# Interface edits in an antibody Fv against a PadR family transcriptional regulator

The site considered here, on a PadR family transcriptional regulator, is rich in glutamate and aspartate. Their carboxylates are strongly hydrated, so a binder that covers them must compensate for the water it displaces. Nothing here is measured in a laboratory: structures and outcomes alike are computed.

Target sequence: MENNAQLLKGVLEYCVLRLIEKEPTYGYEIVMQLKQVGFAEISESTLYPLLLRLEQQEKVTVERRPSPKGPSRKYYVITERGTDSLLDFQQEWNRLCGLVEKIFREDRR

Starting Fv: VH: EVQLVESGGGLVQPGGSLRLSCAASGFTSDDRRMNWVRQAPGKGLEWVSWINGDGKHKYYADSVKGRFTISRDNAKNSLSLQMNSLRDEDTAVYYCARNGADPAFPTMAVWGQGTTVTVSS VL: DIQMTQSPSSVSASVGDRVTITCRASQGIYSRLAWYQQKPGKAPKFLIYAASKLQSGVPSRFSGSGSGTDFTLTISSLQPEDFATYYCLQTRSNPYTFGGGTKVEIK

Modelled complex:
Amino acid sequence: MENNAQLLKGVLEYCVLRLIEKEPTYGYEIVMQLKQVGFAEISESTLYPLLLRLEQQEKVTVERRPSPKGPSRKYYVITERGTDSLLDFQQEWNRLCGLVEKIFREDRR
Amino acid sequence: EVQLVESGGGLVQPGGSLRLSCAASGFTSDDRRMNWVRQAPGKGLEWVSWINGDGKHKYYADSVKGRFTISRDNAKNSLSLQMNSLRDEDTAVYYCARNGADPAFPTMAVWGQGTTVTVSS
Amino acid sequence: DIQMTQSPSSVSASVGDRVTITCRASQGIYSRLAWYQQKPGKAPKFLIYAASKLQSGVPSRFSGSGSGTDFTLTISSLQPEDFATYYCLQTRSNPYTFGGGTKVEIK
């Protein structure tokens, strides 16, 4: 469990980016969606360095939007570089899953 | 100043093939998406295809998918469009266009002059 | 595919007039919309990106507004060089799609 931290970090970035691709969203909502999928230990403090890196890499852009029930929120919107990055990840993930499956296969058939 | 110059247009019969080229100059990085856009006589603009900076990702309009192939050679600063199985509706002026620098909202900022493709029996 | 419905298809106007062109997307595109100007026999000229951001070198009489599905290009005081056809472009989703164009003609 704890030894998966590096593997999870590499994958989590793209999970976050995919959630942003579906529609613009903000940090709290991303945390809630990740928890619903099964990332039970994710927090905003874990997420925000990841979002900052995505912004610095120009994979997302930030918009501030008014909120009817609170302060304005920092919304993340995917860029064309972000979409390219998701395409790269999906291809590499499929390749890696195939390789790992071959290695862990106990039945040679 | 970025400049784009298309070439390779001409007259071709239906079912034929043609290869368009776009020579690019005036920039220091090949990291931007390049596009082909066409305009049939008297008609509006139609996006045809894009290829990303390193060439790993490509998209095509449904009307050309399977018949056209976009490619780029960053060593030569060139973009190409291989057009096969040409049809009458492919008759158009073909423009190449380079995306702008804004990482958050890239769009086709620099255009060439166009090259004319006529598909006629 | 996202359809872009542009209106009017043409407008007759005089120098000095305020001209407004609209573009409607069939589904939300946020602010991923650009505007282009095209004169006969010429390549399109890039005017506006991100719905409202003016490209460097474009005169300030041009402005864009809108988000989501409804977008507007405004020319505040039409000049002789502004008689052209104008196109919107969405880049939210592949395939990228242009509006049908609006021809601005001299009255």

The prefixes H: and L: mark the binder's heavy and light chains, and unprefixed residues belong to the target. Numbering is sequential along each chain. Each trial is made on, and compared with, the working design, meaning the best so far.

## Trial 1: H:Pro103Lys

When H:Pro103Lys is made, predicted binding stays about the same. In CDR-H3, the proline rests against Glu58. Lysine forms a salt bridge with that residue, touches Thr61 and Thr79, and makes a main-chain hydrogen bond to the Glu80 backbone. Meanwhile, L:Tyr30 loses contact with Pro24, which may offset these gains. The edit is not kept.

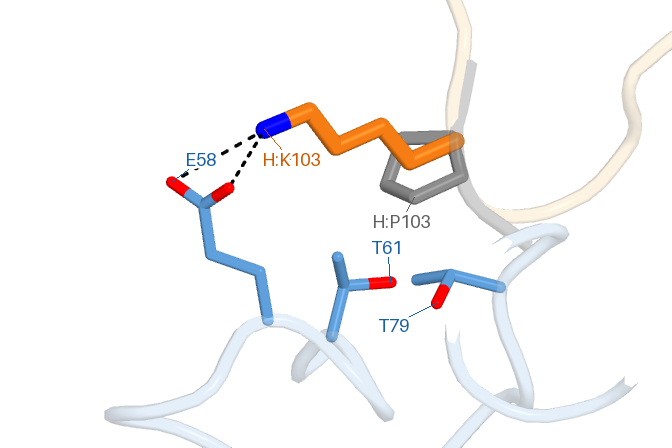
H:Pro103Lys with Glu58, Thr61 and Thr79, the old binder laid onto the new pose, showing the old side chain in gray, the new in orange and target residues in blue. Only one of the repeated predictions is pictured each time, with dashes for its possible hydrogen bonds; the discussion ignores those that don't recur across predictions.

## Trial 2: H:Asn52Lys

Relative to the working design, H:Asn52Lys makes predicted binding deteriorate sharply. The CDR-H2 asparagine only grazes Asp84, and the variant cannot be placed reliably on the target. Although a positive charge seems suited to this acidic helix, lysine may be too long for the space. Asparagine stays.

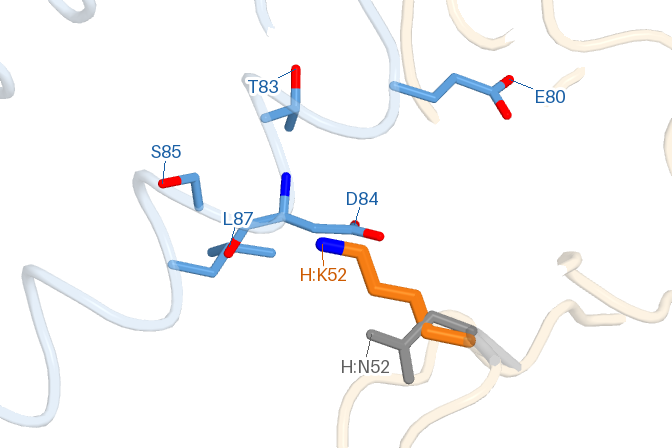
H:Asn52Lys laid onto the earlier pose, near Glu80, Asp84 and Leu87.

## Trial 3: H:Ala104Ile and L:Tyr30Phe

Taken together, H:Ala104Ile and L:Tyr30Phe are predicted to disfavor binding. Beforehand, the CDR-H3 alanine touches Thr61 on a strand, and the CDR-L1 tyrosine lies against Pro24 in a loop. The variant has no dependable pose. Added bulk at H:104 or the missing hydroxyl at L:30 could be responsible, and neither edit is kept.

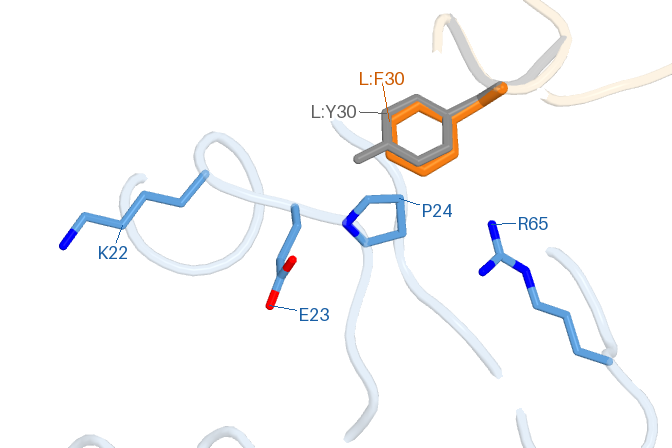
L:Tyr30Phe laid onto the earlier pose, with Lys22, Glu23, Pro24 and Arg65.

## Trial 4: H:Arg33Asn

With H:Arg33Asn in place, predicted binding falls steeply. The CDR-H1 arginine lies along Glu80 and forms salt bridges with Glu80 and Asp84, a helical turn apart. The variant's placement is uncertain, but a short, neutral amide probably cannot replace a guanidinium group that spans these carboxylates. Arginine is retained.

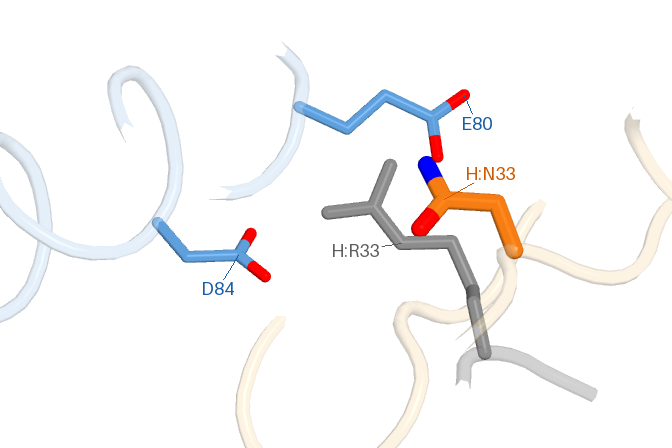
H:Arg33Asn with Glu80 and Asp84.

## Trial 5: L:Thr91Val

For L:Thr91Val, modelled binding remains essentially unchanged from the working design. Neither residue at this CDR-L3 position makes a lasting target contact, and their similar shapes may explain the tolerance. L:Tyr30 loses its contact with Pro24 at no evident cost. The edit is not carried forward.

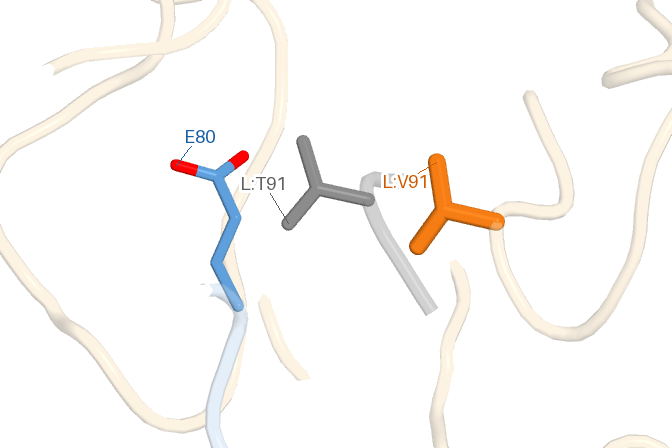
L:Thr91Val with Glu80.

## Trial 6: L:Tyr30Arg

On its own, L:Tyr30Arg is predicted to weaken binding. Tyrosine leans on Pro24, whereas the arginine variant has no well-defined pose. A flexible, charged side chain may be a poor partner for the nonpolar proline ring, even with Glu23 next to it. The working design is unchanged.

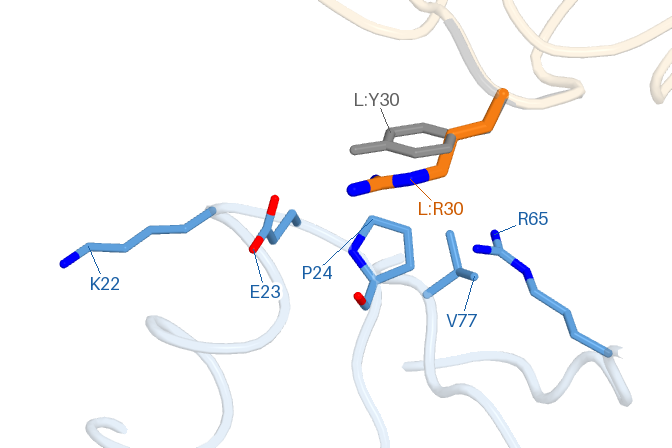
L:Tyr30Arg laid onto the earlier pose, near Lys22, Glu23, Pro24 and Arg65.

## Trial 7: H:Pro103Gly

When H:Pro103Gly is made, predicted binding rises. Proline's contact with Glu58 gives way to a hydrogen bond between the glycine and Glu80 backbones. Glycine has the amide hydrogen that proline lacks and allows more backbone conformations. Lysine makes this bond too, without a net gain, so glycine's small size or flexibility probably also matters. The edit joins the working design.

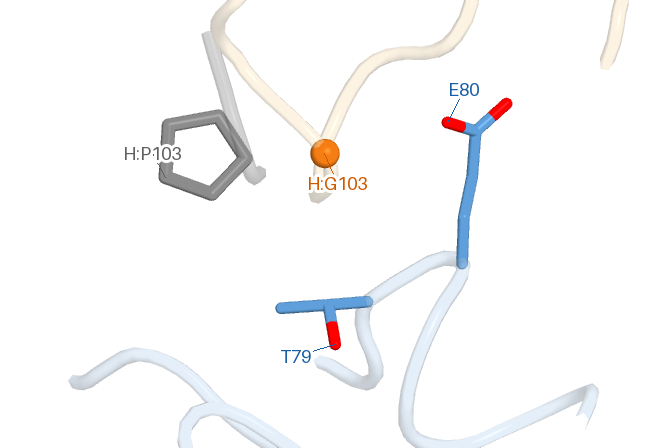
H:Pro103Gly with Thr79 and Glu80, the old binder laid onto the new pose.

## Trial 8: H:His57Ile

Compared with the working design, H:His57Ile lowers predicted binding. The CDR-H2 histidine lies across Asp84, Leu87 and Asp88, and hydrogen-bonds to Asp88. Isoleucine still touches Asp84 and Leu87 but loses Asp88, which suggests that the polar ring matters. New hydrogen bonds from H:Arg33 to Glu80 and Thr83, and contact between L:Tyr30 and Lys22, do not compensate. Histidine stays.

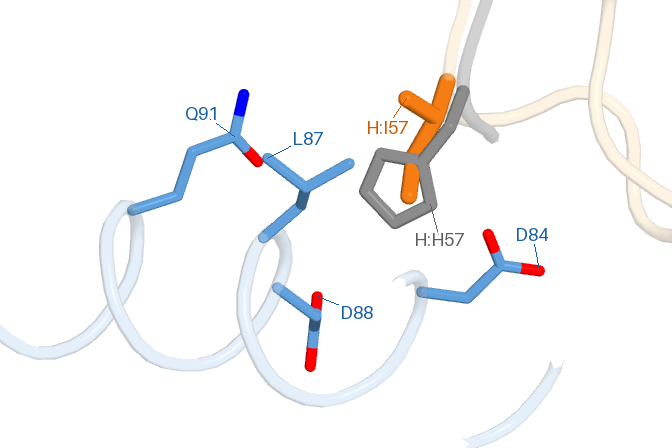
H:His57Ile with Asp84, Leu87, Asp88 and Gln91.

## Trial 9: H:His57Ala and L:Tyr30His

As a pair, H:His57Ala and L:Tyr30His are predicted to disfavor binding strongly. In the working design, H:His57 covers the helix from Asp84 to Asp88 and L:Tyr30 meets Glu23 and Pro24. No reliable pose emerges for the variant. Alanine cannot supply the side-chain hydrogen bond to Asp88, but each edit's share of the loss is unknown. Both are dropped.

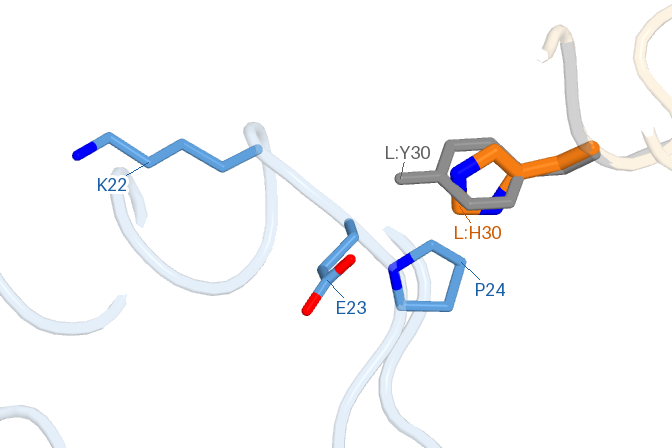
L:Tyr30His laid onto the earlier pose, with Lys22, Glu23 and Pro24.

## Trial 10: H:Asn52Arg

Making H:Asn52Arg sends predicted binding down sharply. The asparagine now sits against Asp84 and hydrogen-bonds to it, while the arginine variant cannot be positioned with confidence. Together with the lysine result, this suggests that a compact fit matters more here than complementary charge. The edit is discarded.

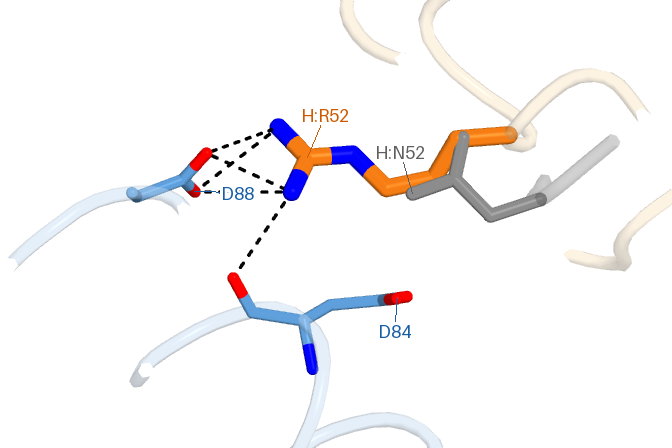
H:Asn52Arg with Asp84 and Asp88.

## Trial 11: H:Phe105Tyr

For H:Phe105Tyr, predicted binding improves over the working design. The CDR-H3 phenylalanine only brushes Glu63, on a target strand. Tyrosine settles against that glutamate and hydrogen-bonds to it. The likely benefit is the hydroxyl, which gives the carboxylate a donor while preserving the aromatic ring. The edit is carried forward, although H:His57 loses its packing against Asp88.

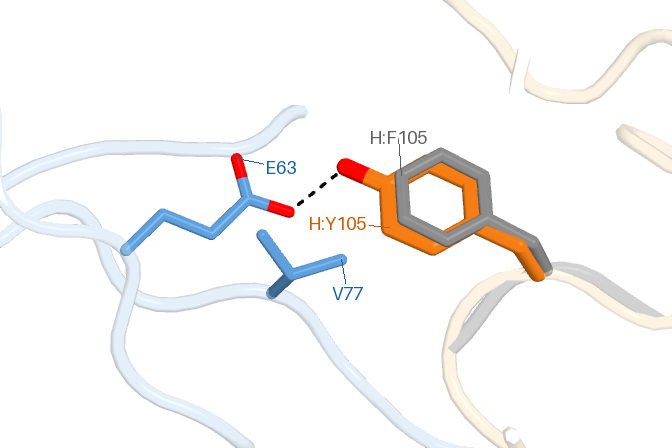
H:Phe105Tyr with Glu63 and Val77.

## Trial 12: H:Asn52Tyr and H:Gly103Asn

In combination, H:Asn52Tyr and H:Gly103Asn are predicted to weaken binding greatly. The binder adopts a different pose. H:Tyr52 keeps the packing and hydrogen bond with Asp84 and also reaches Arg81. H:Asn103 touches Thr79 and Glu80, trading glycine's backbone bond with Glu80 for hydrogen bonds to Thr83 and the Ile78 backbone. These contacts do not explain the loss, though the larger side chains may not fit the earlier pose. Neither edit is kept.

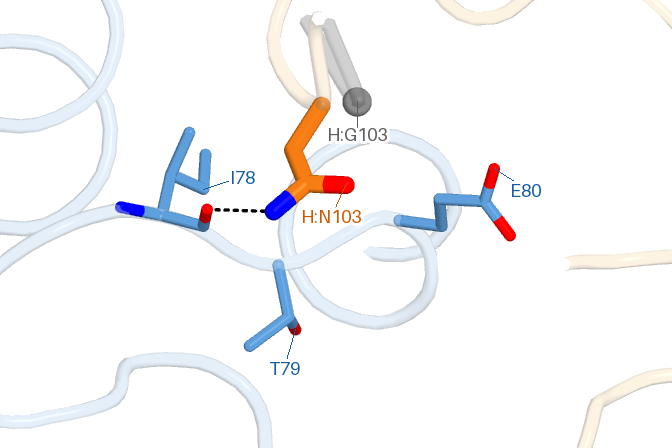
H:Gly103Asn with Ile78, Thr79 and Glu80, the old binder laid onto the new pose.

## Trial 13: H:Tyr105Pro

If H:Tyr105Pro is made, predicted binding goes down. Proline gives up the packing and hydrogen bond with Glu63 and only skims Ile78. The pose shifts: H:Gly103 loses its backbone bond, H:Arg33 its packing against Glu80, and H:His57 its contact with Asp84. New interactions, including a salt bridge from L:Lys53 to Glu63, appear insufficient to make up for this. Tyrosine stays.

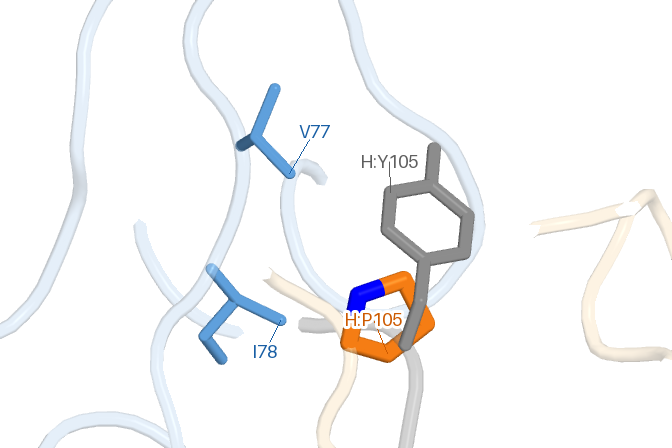
H:Tyr105Pro with Val77 and Ile78, the old binder laid onto the new pose.

## Trial 14: H:Arg33Asn and H:Asn52Lys

With H:Arg33Asn and H:Asn52Lys, predicted binding falls far below that of the working design. The edits remove the arginine that pairs with Glu80 and Asp84 and the asparagine that bonds to Asp84, leaving no trustworthy pose. Each is also very unfavorable alone in the starting design, and moving the positive charge to H:52 offers no apparent rescue. Both are discarded.

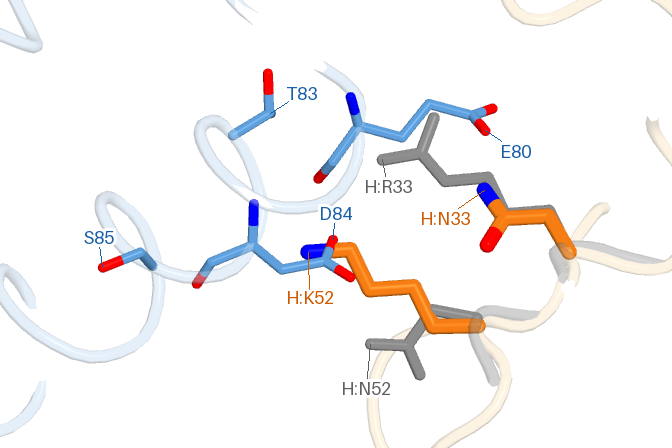
H:Arg33Asn and H:Asn52Lys laid onto the earlier pose, with Glu80, Thr83, Asp84 and Ser85.

## Trial 15: H:Thr107Ser and L:Tyr30Ile

Taken together, H:Thr107Ser and L:Tyr30Ile are predicted to favor binding. Position H:107, in CDR-H3, has no persistent target contact before or after. L:Ile30 keeps the packing against Glu23 and Pro24 but loses tyrosine's hydrogen bond to the Lys22 backbone. The contacts do not account for the gain, and neither edit can be credited alone. Both enter the working design.

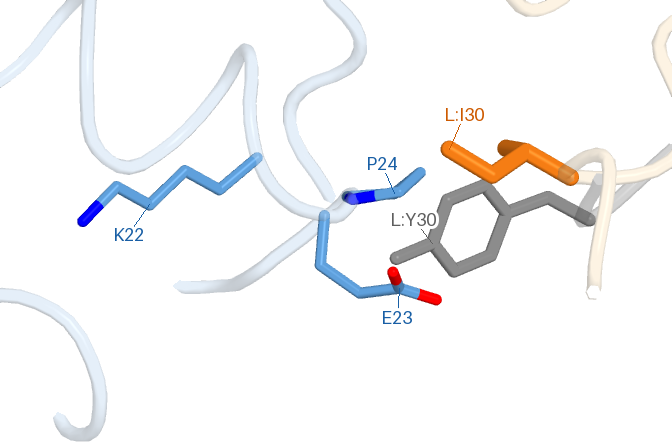
L:Tyr30Ile with Lys22, Glu23 and Pro24.

## Trial 16: H:Arg33Thr

When H:Arg33Thr is made, predicted binding declines. Threonine hydrogen-bonds to Glu80, but arginine's packing and its salt bridges to Glu80 and Asp84 disappear, and L:Ile30 loses contact with Glu23. As with asparagine, a short neutral residue seems to lack the necessary charge and reach. Arginine is retained.

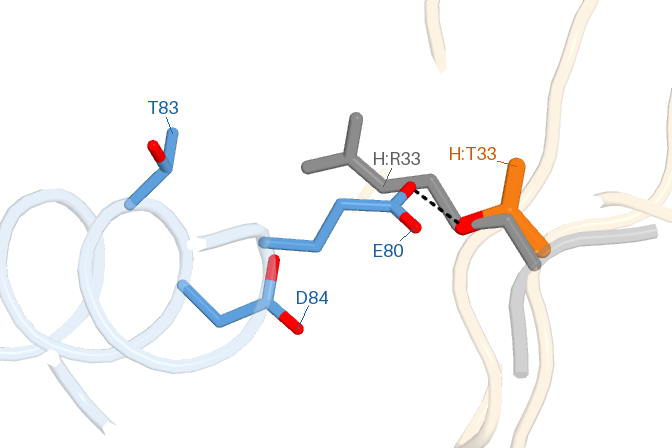
H:Arg33Thr with Glu80, Thr83 and Asp84.

## H:Pro103Gly, H:Phe105Tyr, H:Thr107Ser and L:Tyr30Ile combined

The best design overall is that of trial 15, which carries these four edits. It is predicted to bind far better than the start, with a confidently modelled interface.

Final Fv: VH: EVQLVESGGGLVQPGGSLRLSCAASGFTSDDRRMNWVRQAPGKGLEWVSWINGDGKHKYYADSVKGRFTISRDNAKNSLSLQMNSLRDEDTAVYYCARNGADGAYPSMAVWGQGTTVTVSS VL: DIQMTQSPSSVSASVGDRVTITCRASQGIISRLAWYQQKPGKAPKFLIYAASKLQSGVPSRFSGSGSGTDFTLTISSLQPEDFATYYCLQTRSNPYTFGGGTKVEIK

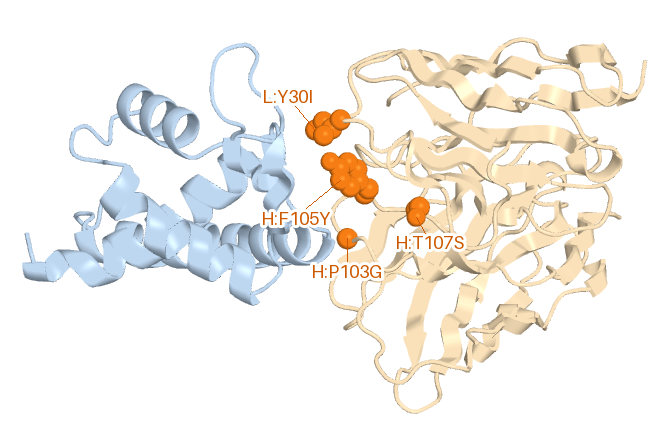
The final complex, with the target in pale blue, the binder in pale orange and side chains that differ from the start as orange spheres.

## What the target wants from a binder

Along the acidic helix, the predictions favor precisely placed polar partners: a long cation at H:Arg33 for Glu80 and Asp84, a compact amide at H:Asn52 for Asp84, and a polar ring at H:His57 that covers Leu87 and bonds to Asp88. In CDR-H3, they favor glycine at H:103, paired with the Glu80 backbone, and an aromatic donor at H:Tyr105 for Glu63. Nonpolar L:Ile30 suits the loop at Pro24, at least alongside H:Ser107.

Other modelled contacts are not tested individually. H:Asp31 pairs with Arg81, H:Asn99 and H:Pro106 engage Glu80, and H:Ala104 touches Val77. L:Arg32 and L:Arg92 bond to the backbones of Ile78 and Lys22, respectively.

The predictions argue against short neutral residues at H:33, long ones at H:52, aliphatic ones at H:57, proline at H:103 or H:105, and arginine at L:30. Despite the site's acidity, no variant that introduces lysine or arginine improves predicted binding, so fit and hydrogen-bond placement appear to matter more than added positive charge.